A tryptophan on a short helix stands out among the leucines, isoleucines and prolines of this site. It belongs to a bacterial protein annotated as containing a putative restriction endonuclease domain, the target here for a helical minibinder of 94 residues.

Target: MPTPQPALASSGFFPPPLSPQGGEVPGFSGLNLRLPRQCSRDNDWLVALCEANRELRIERSSQGDIVIMPPTGAETGARNAELTRLFGNWAATDRRGRVFDSSTGFLLPNGAMRSPDLAWVRNARLAKLSAEQKRAFLPLAPDVVIELASASDHPEALHAKMREWRDNGVGLGWLILPQDRHLWQYAPDSDPICLQDPTELREGELLPGLALSMAGIWEAGF

Starting binder: NSELKILKVALRVLQHFAEHVDDDSLDFLEEQTDELQEKLEEFEEKVEKKIEEDDDDELKEILEKVEDNLKQVKEIQEKIKKKKEEAERRRRRR

The predicted pose of the binder on its target:
């Protein structure tokens, strides 16, 4: 049964068009390969697949599908780099956790393996992991995730991914939609909140003093 | 180029599971393998059109790789067909 409609309607959420403006020249966005659920839970095999194909973005859905996506485009890469730099600078002064970039895989309680564009995990949780676990997929939901949409992403699919993060134990999540200049905030005990064209990504309770300039994220800068 | 690489990864995944899944999964894998064949054929057509527009040696090399992948897809389809026939014989026994 789907969850109740979030505060999206009351916050001015705008559904994406059925066909984006670039629909007449669609790029190849990847492939979902459906597998029998029982056969798709082999994590060692998935690690080997990812290691053999480092230039591709490979995930596993909660249904056991293997999702294979091409490398990020240059504009998204520039936005990701700026986001990681800004969050990393905050994290370096805060010192309570570690930032992970888009190449890091997380094993969720629902069986999915996902790589967010950015994750932050408290050091105390990382200290509980074995050395082997630190070299592979991290068997935890991060404390914070950020997803950054590319031009080829469908916003509704990213909102579903944000709900998956939340429902699997992520404490705070942001979805950044540069095309609309919307910043969505997801948290476990409230409906998602949409901020329209904010100049900063701000948070002061879980992440004291976090105030990241959005200028270089809204615009790729080249 | 990324499309061929992604389709090739899908081929490797299907090869792996065609050897390792139980009988109940064979129809499902056959469907996925048939879908991969369709995607490779669509990609082949795109490459052929580009070769007609610009006679590029790199595109011809890509076409050869697509044709080799299609041959491997046919081998997987035959393997699945044989496993389905064996599974049907096992269901008739007690």
């Amino acid at each position: 049964m789907p969850t109740p409609q979030p505060a999206l309607a009351s916050s001015g959420f705008f559904p994406p068009p059925l066909s984006p403006q670039g629909g007449e020249v669609p790029g190849f966005s990847g492939l979902n390969l459906r597998l029998p659920r029982q056969c798709s839970r082999d994590n060692d095999w998935l690690v080997a697949l990812c290691e053999a194909n480092r230039e591709l973005r490979i995930e596993r859905s909660s249904q056991g599908d293997i999702v294979i996506m091409p490398p990020t485009g240059a504009e998204t890469g520039a936005r990701n780099a700026e986001l990681t730099r800004l969050f990393g600078n905050w994290a370096a002064t805060d010192r309570r956790g570690r930032v992970f970039d888009s190449s890091t895989g997380f094993l969720l309680p629902n069986g999915a393996m996902r790589s967010p564009d950015l994750a932050w995990v408290r050091n105390a949780r990382l200290a509980k992991l074995s050395a082997e676990q630190k070299r592979a997929f991290l068997p935890l939901a991060p404390d914070v995730v950020i997803e950054l949409a590319s031009a080829s992403d469908h916003p509704e699919a990213l909102h579903a991914k944000m709900r998956e993060w939340r429902d699997n134990g992520v404490g705070l999540g942001w979805l950044i939609l540069p095309q609309d200049r919307h910043l969505w905030q997801y948290a476990p005990d409230s409906d998602p909140i949409c901020l329209q064209d904010p100049t900063e990504l701000r948070e002061g309770e879980l992440l004291p003093g976090l105030a990241l300039s959005m200028a270089g994220i809204w615009e790729a800068g080249f | 180029n990324s499309e061929l690489k992604i389709l090739k990864v899908a081929l490797r995944v299907l090869q792996h599971f065609a050897e390792h899944v139980d009988d109940d999964s064979l129809d499902f894998l056959e469907e996925q393998t048939d879908e991969l064949q369709e995607k490779l054929e669509e990609f082949e057509e795109k490459v052929e059109k580009k070769i007609e527009e610009d006679d590029d040696d790199e595109l011809k090399e890509i076409l050869e790789k697509v044709e080799d992948n299609l041959k491997q897809v046919k081998e997987i389809q035959e393997k699945i067909k044989k496993k389905k026939e064996e599974a049907e014989r096992r269901r008739r026994r007690r």

Every structure and effect below comes from a computer prediction, and none has been confirmed by experiment. Each variant applies a few swaps to the incumbent, the best design up to that point, and is compared with it. Swapped residues always belong to the binder, and the residues they touch belong to the target.

Problem. In helix 1, V9 rests against the target's L49 and I68, while K39 in helix 2 touches its L31. What does V9R+K39E do?

Solution. The calculation strongly disfavors it and yields no reliable placement of the binder. A long, charged arginine probably suits valine's hydrophobic niche poorly, though the charge reversal at 39 may contribute.

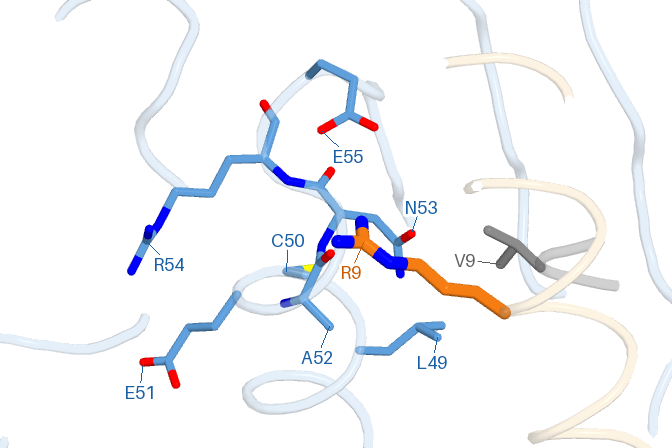
V9R superimposed on the incumbent near the target's L49, N53 and E55, with the old side chain gray, the new one orange and target residues blue. Here and below, any dashes link polar atoms that lie close in one sampled model; the description keeps to bonds found in a majority of the models.

Problem. F17 in helix 1 lies against the target's L35, C39 and W45, and binder F28 in helix 2 covers its R34, L35 and P36. How does F17Y+F28Q fare?

Solution. It is predicted to be advantageous and becomes the incumbent. Y17 keeps the ring's contacts and hydrogen bonds to the target's C39 backbone, while Q28 bonds to its L35 backbone. Binder H16 gains hydrogen bonds to D42 and W45, and binder Q32 to the R34 backbone. Polar groups seem to suit this edge of the hydrophobic patch, although neither swap can be credited alone.

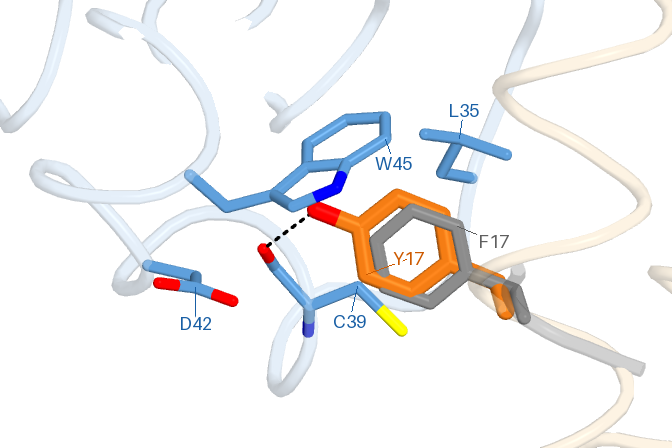
F17Y with the target's L35, C39, D42 and W45.

Problem. Along helix 1, E3 touches the target's F28, V9 meets L49, N53 and I68, and R12 grazes W45. What follows from E3K+V9Y+R12A?

Solution. The variant is predicted to be very damaging, and no dependable complex emerges. Tyrosine may, like arginine, be too large for position 9, but the other swaps cloud that inference.

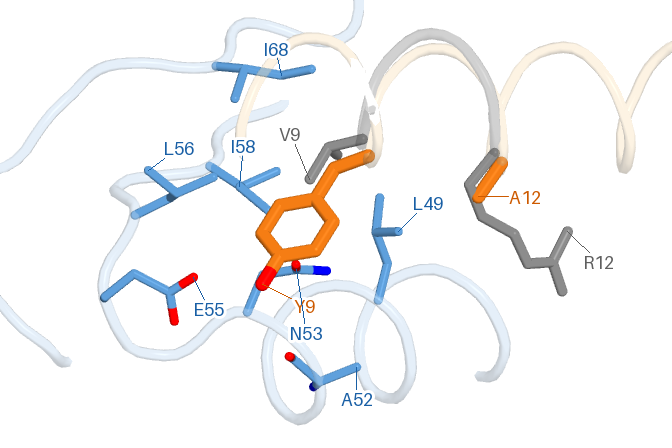
V9Y and R12A superimposed on the incumbent near the target's L49, N53, L56 and I68.

Problem. E3 touches the target's F28, loop residue V21 skims P36, Q38 and C39, and Q28 bonds to the L35 backbone. How does E3P+V21A+Q28Y compare?

Solution. It is heavily disfavored. The binder moves, Y28 bonds to the target's R34 backbone instead, and H16 loses its bond to D42. Proline may disturb the start of helix 1, or the returning ring at 28 may displace helix 2.

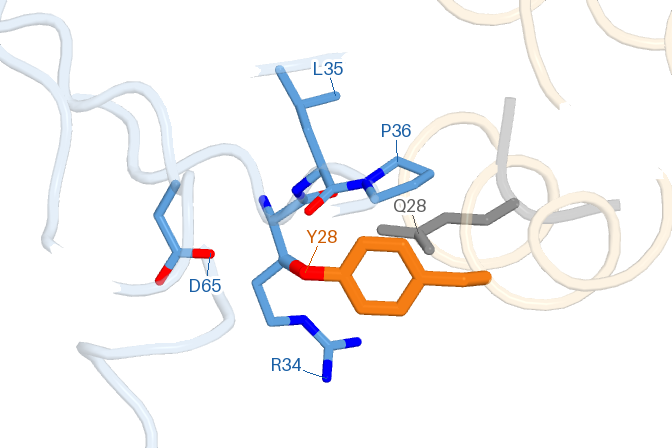
Q28Y with the target's R34, L35 and P36.

Problem. I6 in helix 1 nestles among the target's F28, L31, L56, I68, M69 and P70, and L29 in helix 2 brushes L35. What is the effect of I6L+L29D?

Solution. The predicted damage is large. In the repositioned binder, L6 no longer reaches the target's L31 or M69, and D29 makes no lasting contact. Leucine branches farther from the backbone than isoleucine and may fit differently, while aspartate could unsettle helix 2.

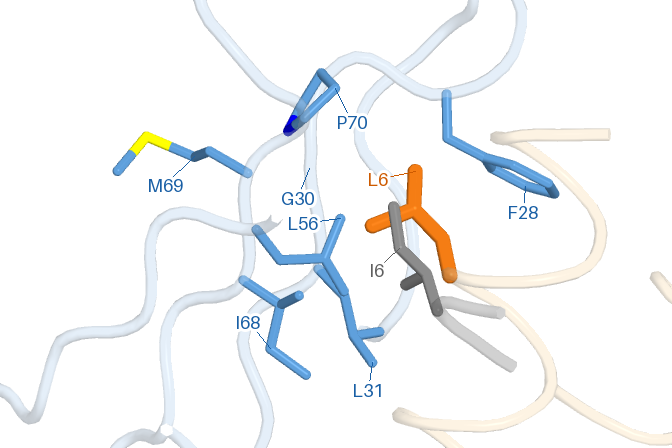
I6L with the target's F28, L31, L56, I68, M69 and P70.

Problem. R12 grazes the target's W45, and Q28 bonds to its L35 backbone beside P36. What happens with R12H+Q28S?

Solution. The pair is predicted to be tolerated, with essentially no change, so the incumbent stays. Neither new residue holds onto the target, and the bonds from H16 to D42 and Y17 to C39 disappear. These polar contacts therefore look individually dispensable.

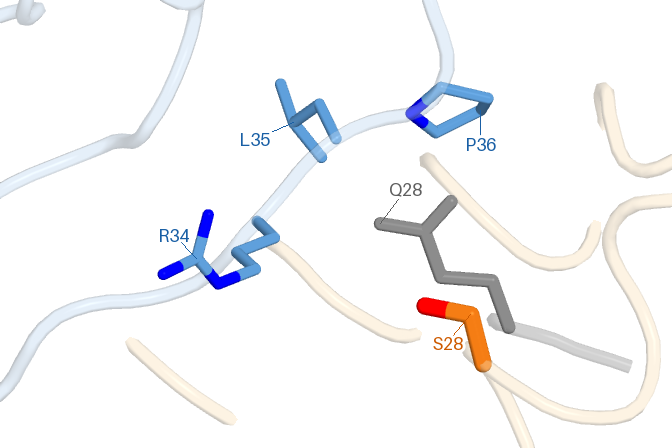
Q28S with the target's R34, L35 and P36.

Problem. L7 in helix 1 brushes the target's L31, Y17 lies against L35, C39 and W45, and S25 in helix 2 touches P36. How does L7N+Y17H+S25P fare?

Solution. The calculation plainly disfavors it. H17 keeps the same neighbors but not the bond to the target's C39, and P25 additionally reaches Q38. A smaller, more polar ring may cover the patch less well, and asparagine and proline are both poor helix formers.

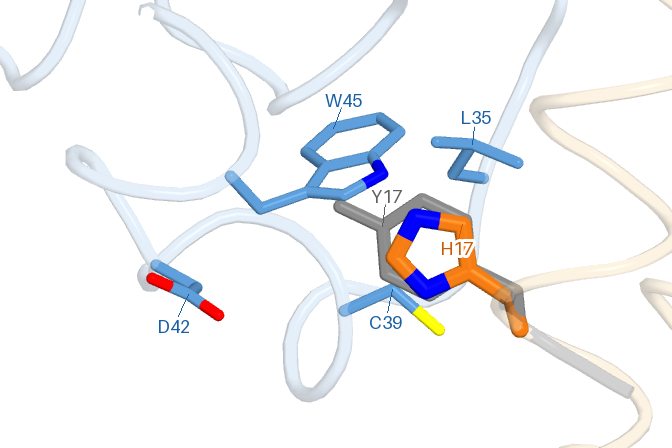
Y17H with the target's L35, C39, D42 and W45.

Problem. I6 fills the hollow around the target's F28 and I68, L14 in helix 1 touches L33, and Q32 in helix 2 bonds to the R34 backbone. What does I6A+L14I+Q32K do?

Solution. It is predicted to be severely damaging. The binder shifts and A6 retains only the target's F28 and I68. I14 still touches L33, but K32 loses the backbone bond. Alanine probably leaves the hollow underfilled, and lysine brings a positive charge beside the target's arginine.

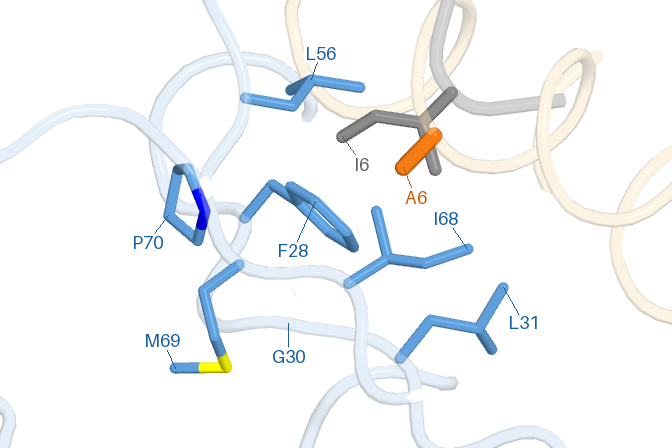
I6A with the target's F28, L31, L56, I68, M69 and P70.

Problem. R12 skims the target's W45, while H16 leans on that ring and hydrogen bonds to both it and D42. Is R12M+H16F favored or disfavored?

Solution. It is disfavored by a wide margin. F16 still meets the target's W45 but cannot make histidine's hydrogen bonds, M12 finds no regular partner, and Q28 lets go of L35 and P36. Since losing the D42 bond was tolerable earlier, the W45 bond or the need for a polar ring here may matter more.

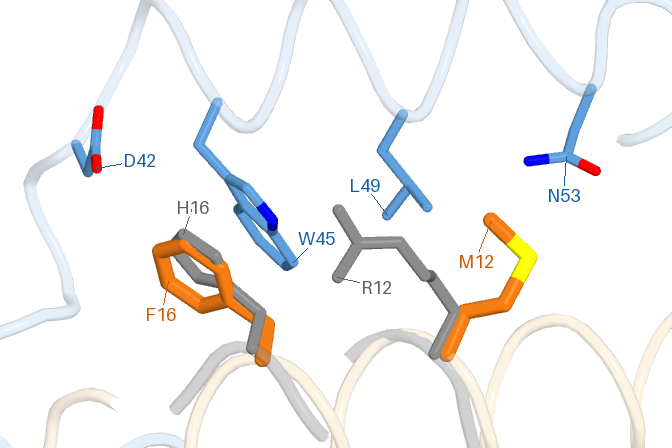
H16F and R12M with the target's D42, W45, L49 and N53.

Problem. H16 bonds to the target's D42 and W45, V21 lies lightly along P36, Q38 and C39, and Q32 bonds to the R34 backbone. What comes of H16L+V21F+Q32F?

Solution. Heavy damage is predicted, with no trustworthy binding arrangement. Leucine and phenylalanine cannot supply the side-chain hydrogen bonds of H16 and Q32, and the added bulk may crowd the interface.

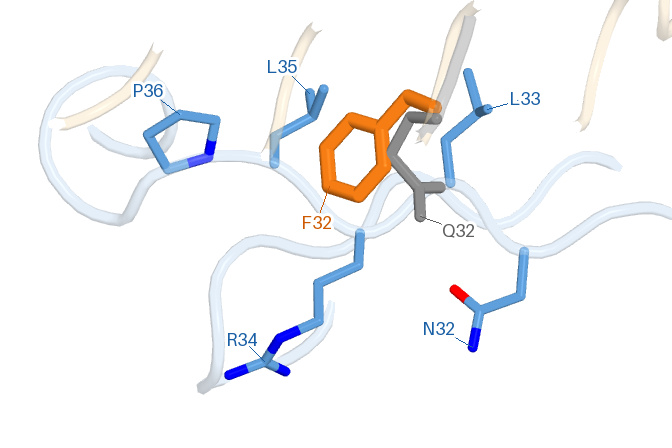
Q32F superimposed on the incumbent near the target's L33, R34 and L35.

Problem. A10 in helix 1 sits just within reach of the target's L31, L33 and I68, R12 grazes W45, and Q32 bonds to R34. How does A10L+R12A+Q32R compare?

Solution. The calculation strongly disfavors this variant and cannot place it with confidence. Alanine's light contact may reflect a tight space that leucine overfills. R32 could also repel the target's R34.

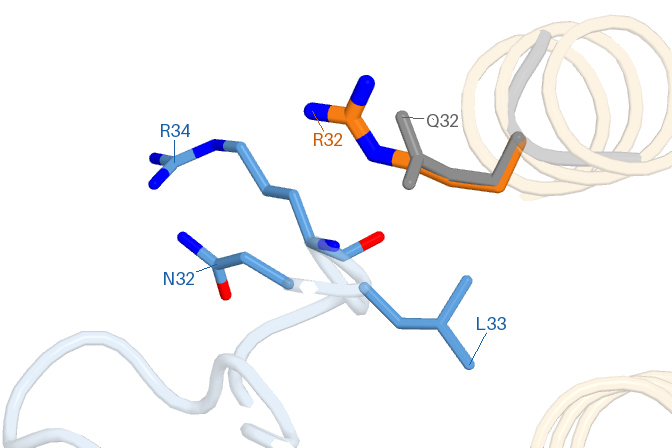
Q32R superimposed on the incumbent near the target's N32, L33 and R34.

Problem. V9 meets the target's L49, N53 and I68, and Y17 spans L35, C39 and W45. What is the effect of V9F+Y17L?

Solution. It is predicted to be highly damaging. F9 extends to the target's L56 and I58, but the binder moves, L17 touches only P36, and H16 loses its hydrogen bonds. Bulk at 9 may lever the helix away, while leucine may be unable to replace the ring at 17.

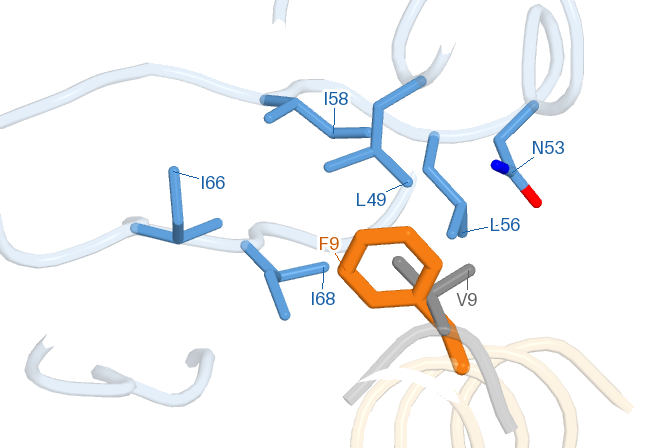
V9F with the target's L49, N53, L56, I58 and I68.

Problem. I6 occupies the hollow lined by the target's F28, L31, L56, I68, M69 and P70, and R12 brushes W45. What happens with I6F+R12L?

Solution. The result is strongly disfavored. F6 keeps all of isoleucine's partners and L12 reaches the target's L49, yet H16 parts from D42 and Y17 from C39. Those same losses were tolerated before, so the contacts do not explain the drop.

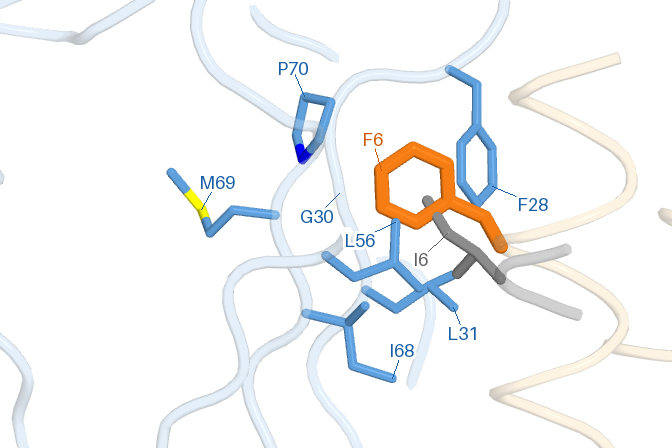
I6F with the target's F28, L31, L56, I68, M69 and P70.

Problem. A10 lightly touches the target's L31, L33 and I68, and L29 grazes L35. How does A10K+L29A fare?

Solution. A large penalty is predicted. K10 bonds to the target's L31 backbone and A29 loses touch, while the binder shifts, pulling I6 off L31 and V13 off L35. The long side chain probably wedges helix 1 away from the surface.

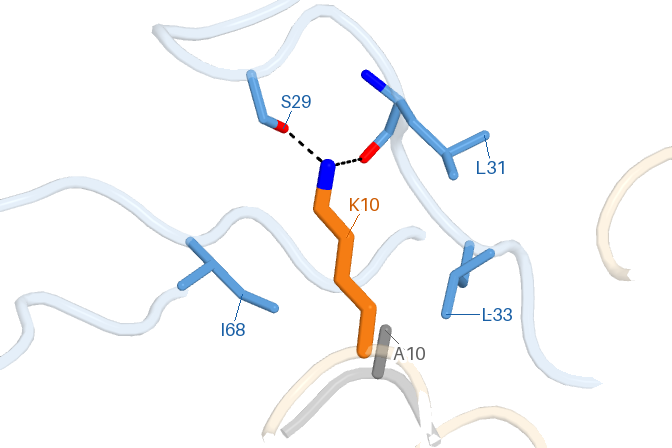
A10K with the target's S29, L31, L33 and I68.

Problem. In helix 1, K5 skims the target's E55 and L56, and V13 sits among L33, L35, W45 and L49. What does K5F+V13N do?

Solution. It is sharply disfavored, and no credible complex forms in the model. Burying a polar amide in the middle of the hydrophobic patch is a likely cost, though K5F also removes a positive charge near the target's E55.

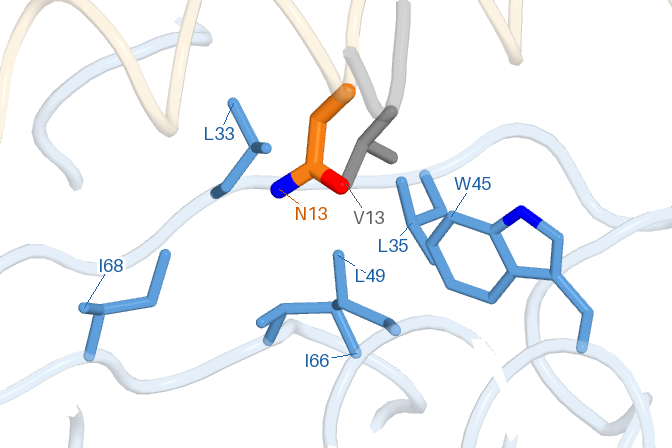
V13N superimposed on the incumbent near the target's L33, L35, W45 and L49.

Problem. I6 fills the hollow around the target's F28 and I68. In helix 2, D24 has no regular partner and K39 touches L31. What follows from I6V+D24G+K39Y?

Solution. The calculation favors this variant, which becomes the incumbent. V6 keeps the target's F28, L31, I68 and P70, and G24 stays out of contact. Y39 lies against the target's F14 and P17, and binder K46 also reaches P17. Aromatic rings pair well with proline, so engaging this loop is a plausible source of the gain, though the swaps are not separated.

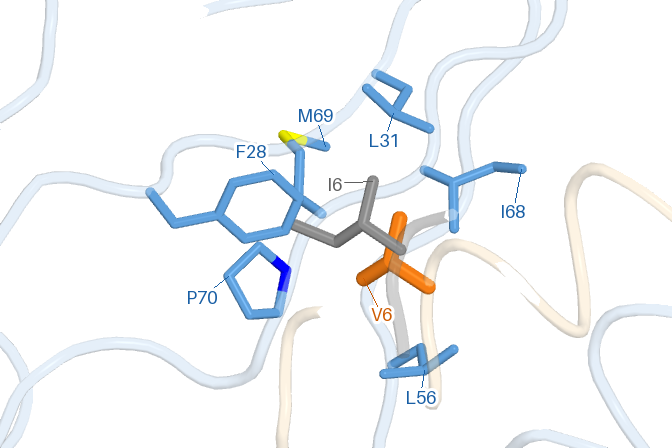
I6V, with the earlier binder superimposed, among the target's F28, L31, L56, I68, M69 and P70.

Problem. K5 brushes the target's E55 and L56, and K83 in helix 3 makes no lasting contact. How does K5R+K83L compare?

Solution. It is predicted to be very damaging. R5 settles more firmly against the target's E55 and L56, but the binder moves, Y17 leaves C39 and W45, and Q28 loses its L35 bond. The contacts do not reveal why a conservative swap and a remote one cause such a shift.

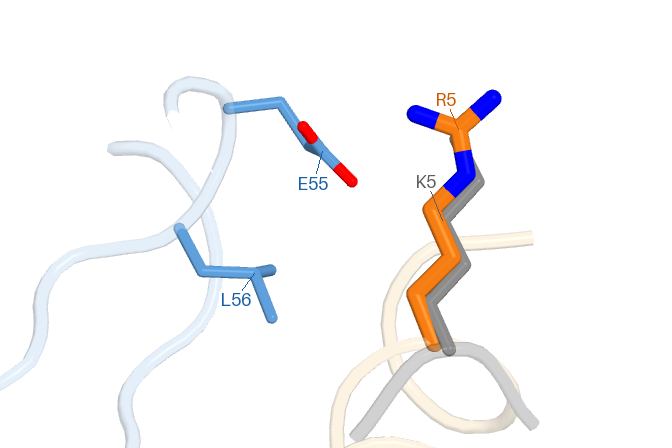
K5R with the target's E55 and L56.

Problem. A10 now rests on the target's L33, and Q32 bonds to the G12 and R34 backbones. E35 in helix 2 bonds to S11 and touches F14. What is the effect of A10R+Q32V+E35A?

Solution. The calculation disfavors it heavily. R10 bonds to the backbones of the target's F28, L31 and I68, but the displaced binder pulls V6 off F28 and L31, and V13 off L33. V32 and A35 lose their predecessors' hydrogen bonds. As with leucine and lysine, position 10 seems to lack room.

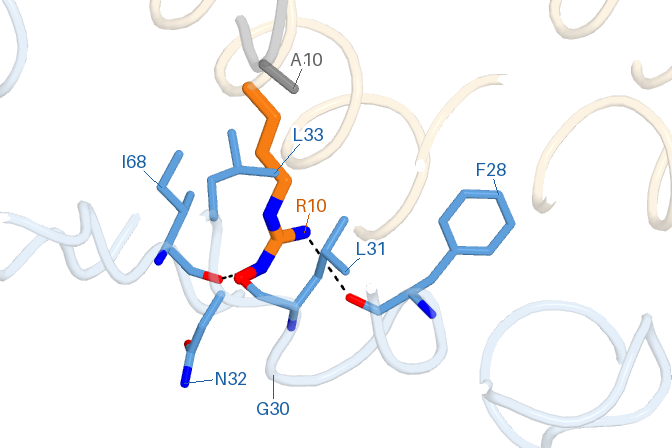
A10R with the target's F28, L31, L33 and I68.

The best design overall carries I6V+F17Y+D24G+F28Q+K39Y. The calculation favors it far above the start and models its interface with confidence.

Final binder: NSELKVLKVALRVLQHYAEHVDDGSLDQLEEQTDELQEYLEEFEEKVEKKIEEDDDDELKEILEKVEDNLKQVKEIQEKIKKKKEEAERRRRRR

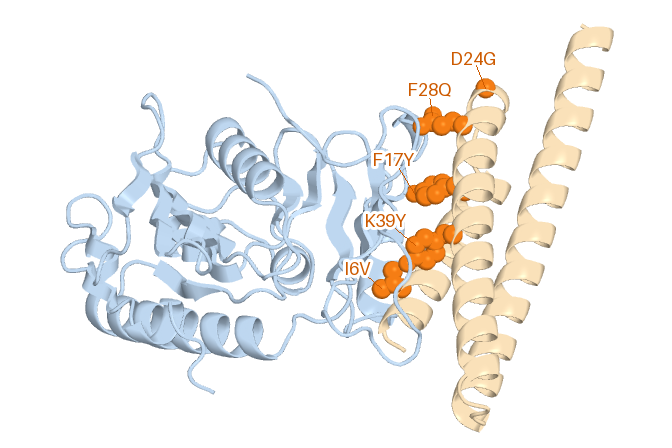
The final complex, with the target pale blue, the binder pale orange and side chains that differ from the start as orange spheres.

The predictions favor a binder that lays compact hydrophobic side chains from helix 1 across the target's F28, L31, L33, L35, L49 and I68: valine or isoleucine at 6, valine at 9 and 13, and alanine at 10. Near the target's C39, D42 and W45, they favor rings that can hydrogen bond, namely histidine at 16 and tyrosine at 17, the latter bonding to D42 in the final model.

On helix 2, the favored design offers glutamines at 28 and 32 to the target's backbone at R34 and L35, although serine appears tolerable at 28. Binder E35, L36, Y39, F43 and K46 engage the target's loop from S11 to P17, with the tyrosine against F14 and P17, and helix 3 reaches P20 and Q21.

Because swaps always come in combination, the cautions are inferences. The predictions argue against bulk or charge at 9 and 10, alanine, leucine or phenylalanine at 6, a polar residue at 13, purely hydrophobic replacements at 16 and 17, and positive charge at 32. Extra contacts from a larger side chain offer no predicted advantage here when they come with a displaced helix 1.